# Editing a minibinder against a YozE SAM-like domain

The target, a YozE SAM-like domain-containing protein from Bacillaceae: MKLNRSGKTSKEFFVSYLKLVMNTQKCSLEVAKEITFDRIFEGQPHCFGKEVYDNFLSAYEEMKESD

The starting design, a 78-residue minibinder: HPGMDEVARLIESGEASALERFRALAAALRGMSGDSARTIVRYIRYLLRLARRKAPRSQSVRLFIPVLETYLEYYERQ

The target site is mostly helical. It offers aromatic and aliphatic side chains (F13, F14, Y17, L20, I40, V52) alongside polar ones (E12, S16, T24, Q25, R39), while loops contribute R5, S6, T9, S10 and F48. All structures and effects on binding here are inferred from computation, not measured. Below, residues belong to the binder unless labelled as the target's, and each step edits the working design, the best so far.

Step 1. L19F enlarges a side chain in helix 2, and L63D puts a charge in helix 4. The starting design has no reliably modelled placement, so neither leucine has assignable contacts. Should the binder carry both edits, its predicted affinity will fall. Its placement stays uncertain, leaving the loss unexplained.

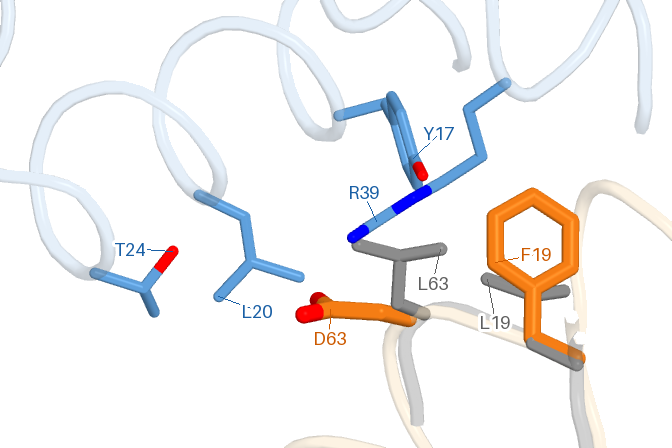
L63D and L19F, superimposed near target Y17, L20, T24 and R39, with old side chains gray, new ones orange and target residues blue. Dashes in these pictures mark polar contacts in a single prediction; the text follows the consensus of the predictions, so the two can differ.

Step 2. E20Y and R23N remove two charges from helix 2, again with no known partners. This variant is thought to leave the binder about as able to bind the target. It still finds no clear position.

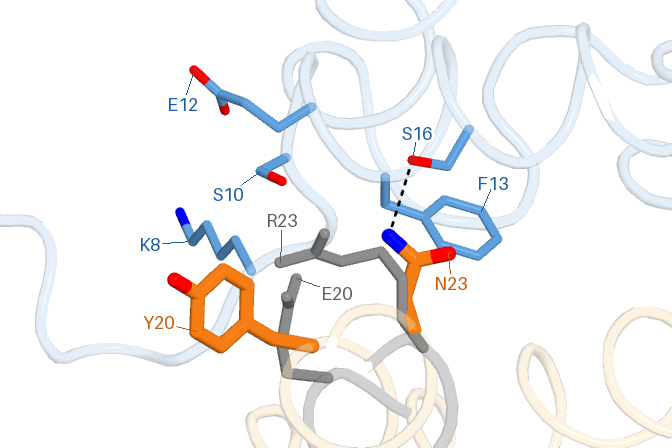
E20Y and R23N near target S10, E12, F13 and S16.

Step 3. E20L and R23H put leucine and histidine at the same positions. Here's my read: probably no real difference in predicted affinity. No dependable contacts emerge, and the starting sequence remains the working design.

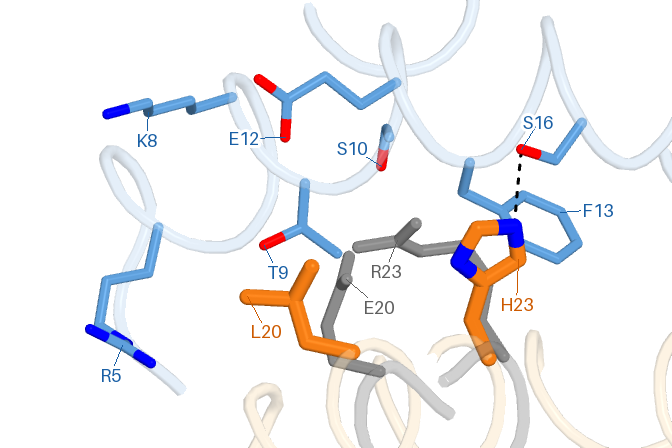
E20L and R23H near target T9, S10, E12 and F13.

Step 4. L63M and I65V replace two hydrophobic helix 4 residues whose contacts are unresolved. The variant shows improved binding in the prediction and becomes the working design. The binder now docks clearly, with M63 against target T9, I40 and F48, while V65 makes no lasting contact. Flexible methionine plausibly fits this largely nonpolar patch, though neither edit is tested alone.

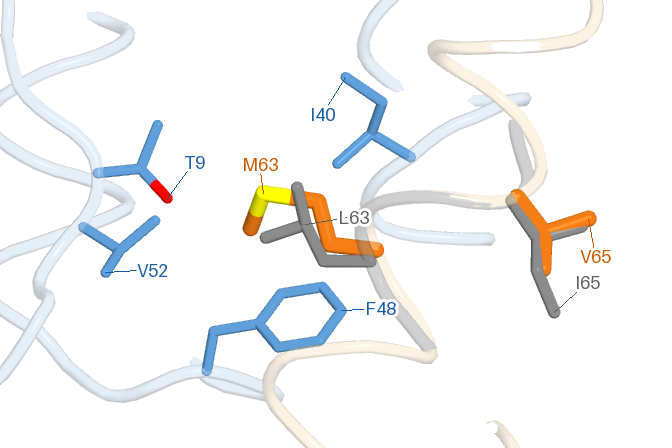
L63M and I65V with target T9, I40, F48 and V52.

Step 5. The edits are Q59E and E73D. Q59 rests on target F48 and hydrogen-bonds to the target C47 backbone; E73 hydrogen-bonds to target Q25 and forms a salt bridge with target R39. With both edits, affinity is expected to fall. All three polar links disappear, as does R77's packing against target T24. Glutamate lacks glutamine's hydrogen-bond donor, and aspartate is probably too short.

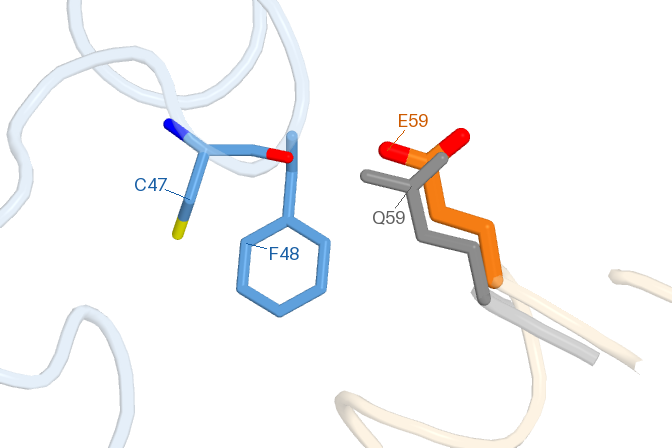
Q59E beside target C47 and F48.

Step 6. M63L restores leucine where methionine meets target T9, I40 and F48. T70P replaces a threonine that hydrogen-bonds to target Y17 and R39 and touches target L20. The pair is predicted to leave the binder far less able to bind. Clear docking is lost, perhaps because proline removes the hydroxyl and disrupts helix 4.

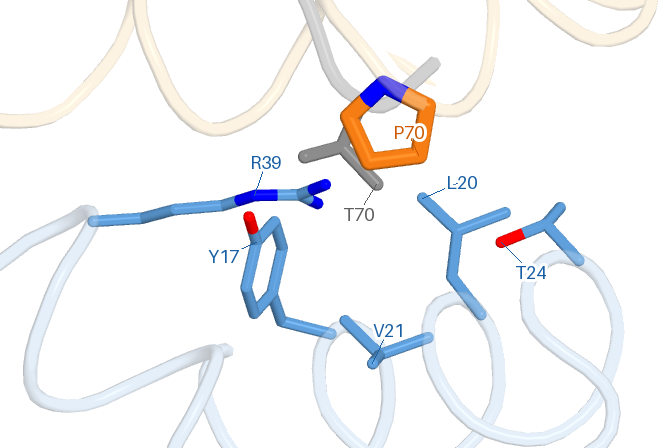
T70P near target Y17, L20, T24 and R39.

Step 7. V67R alters a valine lying against target F13 and Y17, and E73K reverses the charge paired with target R39. My read: probably a large loss in predicted affinity. The binder has no settled position. Burying arginine among aromatic rings and placing lysine near a positive charge could both be costly.

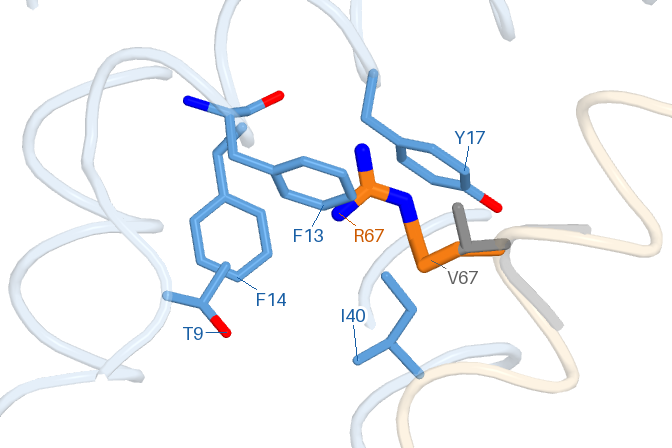
V67R, superimposed near target F13, F14, Y17 and I40.

Step 8. P66I and V67H change neighbors: the proline touches target R39 and I40, the valine target F13 and Y17. The variant shows reduced computed binding. Its contacts cannot be assigned, but larger side chains may crowd this stretch of the interface.

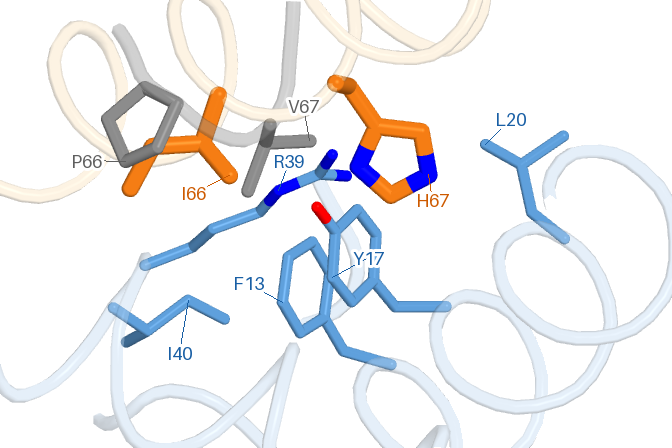
P66I and V67H near target F13, Y17, R39 and I40.

Step 9. A16N changes a loop residue touching target G7, and Y74L replaces a ring resting on target L20 and T24. Should the binder carry both, its predicted affinity will hold roughly steady. N16 adds a hydrogen bond to the target G7 backbone, and L74 keeps both packing partners, suggesting the ring is dispensable. Neither edit is kept.

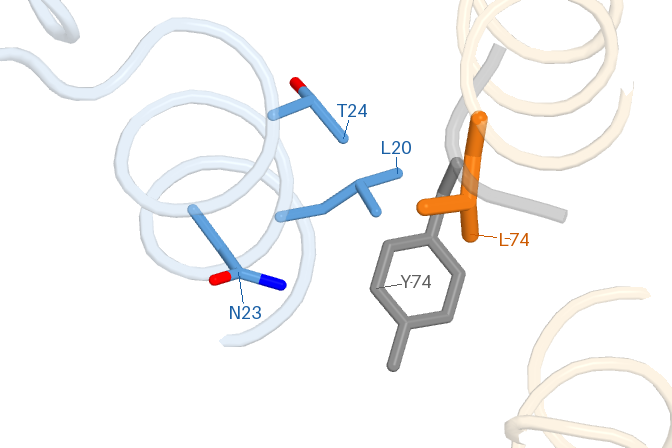
Y74L beside target L20, N23 and T24.

Step 10. A16S adds a hydroxyl beside target G7, while T70W removes the one bonded to target Y17 and R39. This variant is expected to be much less able to bind. No reliable arrangement remains. Since position 16 accepts asparagine, the bulky tryptophan is the likelier cause.

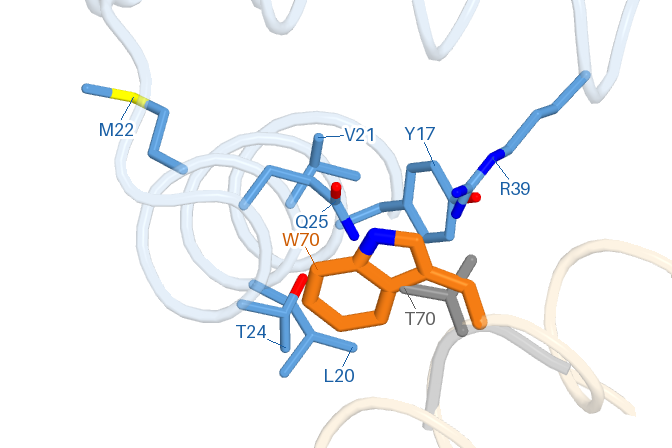
T70W, superimposed near target Y17, L20, T24 and R39.

Step 11. A16D places a charge beside target G7, and R77Y replaces an arginine that touches target T24 and hydrogen-bonds to its backbone. I read the prediction as probably no real change in affinity. D16 keeps its contact while Y77 makes no consistent one, so the arginine's bond seems to matter little. The step 4 design stays.

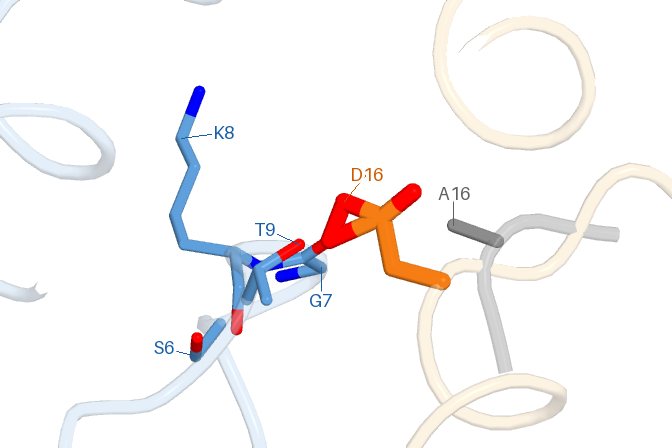
A16D beside target S6, G7, K8 and T9.

Step 12. S33A, in a loop, and L47Q, in helix 3, change residues with no persistent target contact. The variant shows greatly improved predicted binding and becomes the working design. Neither new residue engages the target, but the binder shifts: A18 and F22 gain contact with target F13, and L19 with target E12. R23 leaves target F13, and the hydrogen bonds to target C47 and Q25 disappear. The effect may run through the binder's own fold; the contacts do not reveal how.

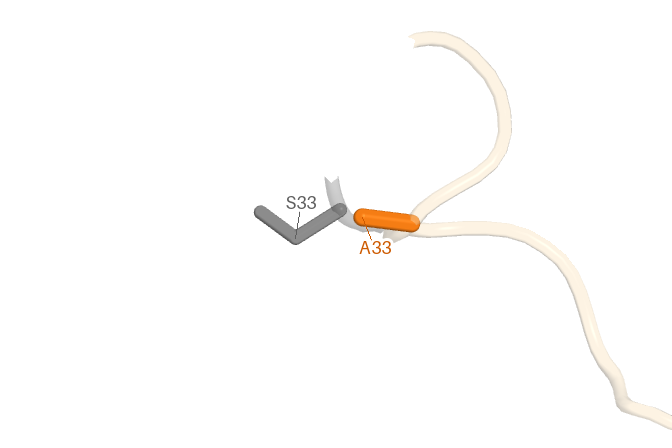
S33A, with no target residue near enough to draw.

Step 13. A18K lengthens an alanine touching target F13, and P66L replaces the proline now against target Y17 and I40. Should the binder carry these, its modelled affinity will fall sharply. L66 keeps both partners and adds target R39, but the binder shifts, K18 disengages, and L19 loses target E12 and F13. Either larger residue could be prying helix 2 away.

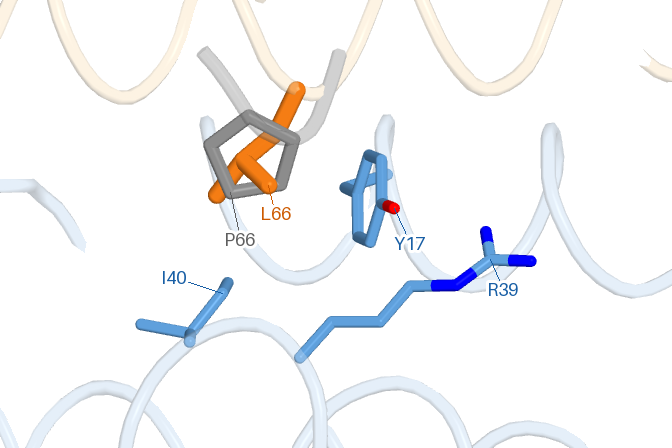
P66L beside target Y17, R39 and I40.

Step 14. Q59M and Y74E change residues resting on target F48 and T24, respectively. Together they are predicted to leave the binder far less able to bind. It docks differently, with M59 against target T9 and F48 and E74 only grazing target T24. Position 74 may need nonpolar bulk, which leucine also supplies, or methionine may favor a poorer arrangement.

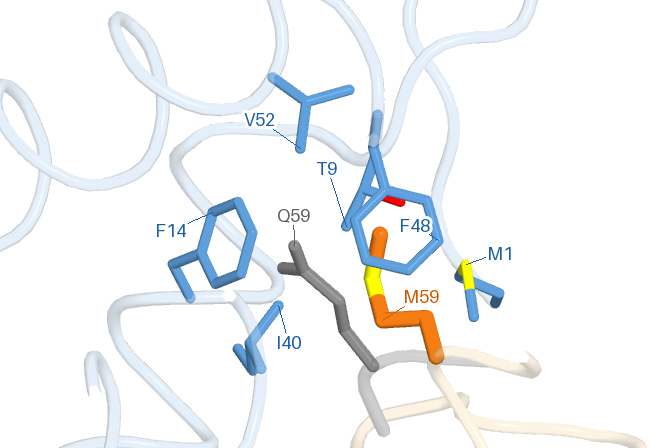
Q59M, superimposed near target T9, F14, I40 and F48.

Step 15. A24D adds a charge at a helix 2 position without regular target contact, and M63L replaces the methionine nestled among target T9, F13, I40 and F48. My read: probably a large drop in computed affinity. L63 misses target I40, and the binder shifts, taking A18 and F22 off target F13. Methionine's longer reach would fit steps 4 and 6 too, though D24 might also disturb the fold.

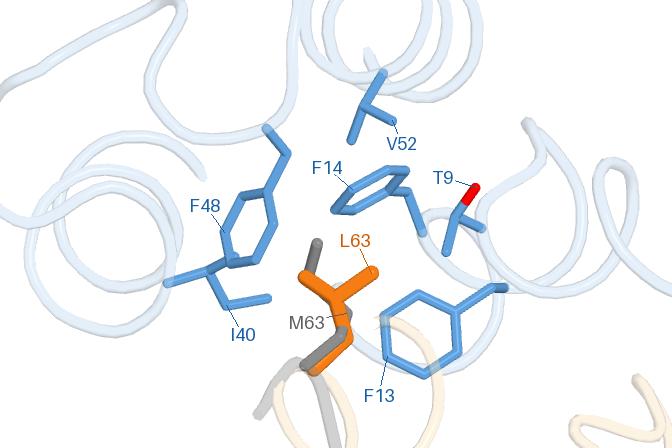
M63L among target T9, F13, I40 and F48.

Step 16. L19D replaces a leucine against target E12 and F13, and Q59E a glutamine against target F48. The variant shows essentially unchanged predicted binding and is not kept. E59 stays on target F48, while D19 still touches target F13 and hydrogen-bonds to the side chain and backbone of target S10. E73 regains its bond to target Q25. These polar links may offset the lost leucine packing.

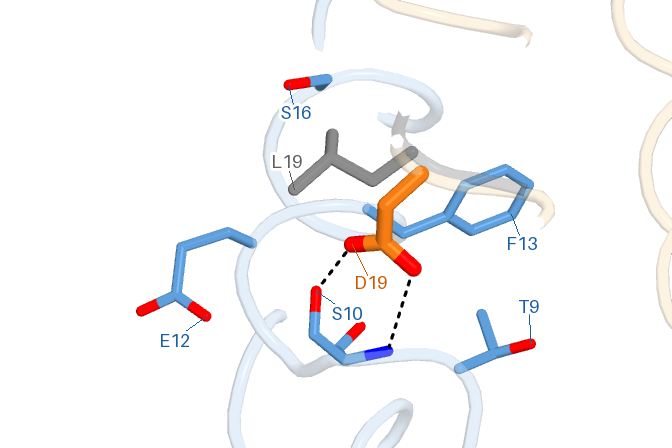
L19D near target S10, E12, F13 and S16.

Step 17. E15G removes a loop side chain that only brushes target R5 and S6, and L19A trims the leucine on target E12 and F13. With both edits, affinity is expected to fall steeply. A19 loses steady contact and the binder shifts, pulling A18 off target F13 and F22 off target S16 and Y17. New contacts from P2 and E6 apparently cannot compensate. Alanine may be too small, or glycine may loosen the loop.

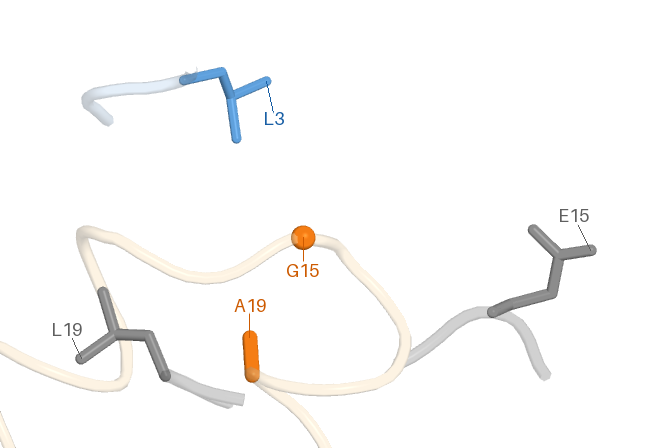
L19A and E15G, superimposed and shown with target L3.

The best design is that of step 12, which carries S33A, L47Q, L63M and I65V and is predicted to bind far better than the start, through a confidently modelled interface: HPGMDEVARLIESGEASALERFRALAAALRGMAGDSARTIVRYIRYQLRLARRKAPRSQSVRMFVPVLETYLEYYERQ

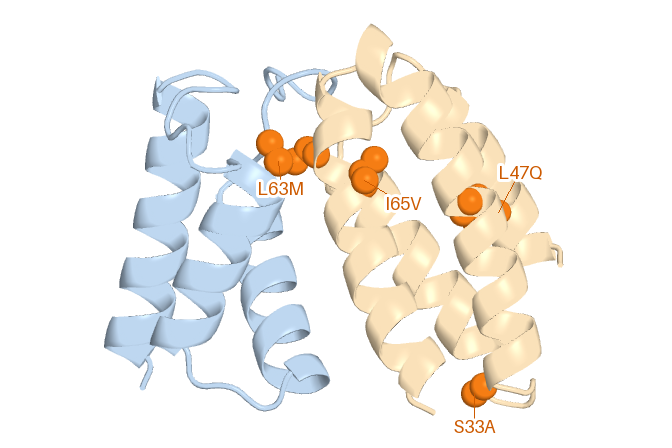
The final complex, with the target pale blue, the binder pale orange and side chains that differ from the start as orange spheres.

The predictions favor a binder that covers the target's hydrophobic surface with two helices. On helix 4, they favor a long, flexible M63 against target T9, F13, I40 and F48, and compact P66 and V67 around target Y17. A small hydroxyl-bearing T70 bonds to target Y17 and R39, and E73 has the charge and reach to pair with that arginine. Q59 and R62 flank target F48, while Y71 and Y74 cover target L20 and T24. In and beside helix 2, a small A18, a medium-sized residue at 19 (leucine or aspartate) and an aromatic F22 gather around target F13.

Because every edit comes paired, the cautions are inferences. The predictions disfavor leucine at 63, larger residues at 18, 66 and 67, proline or tryptophan at 70, a shorter or positive side chain at 73, glutamate at 74 and alanine at 19. Positions 16 and 77 appear tolerant. The predictions also favor A33 with Q47, so residues outside the interface deserve attention too.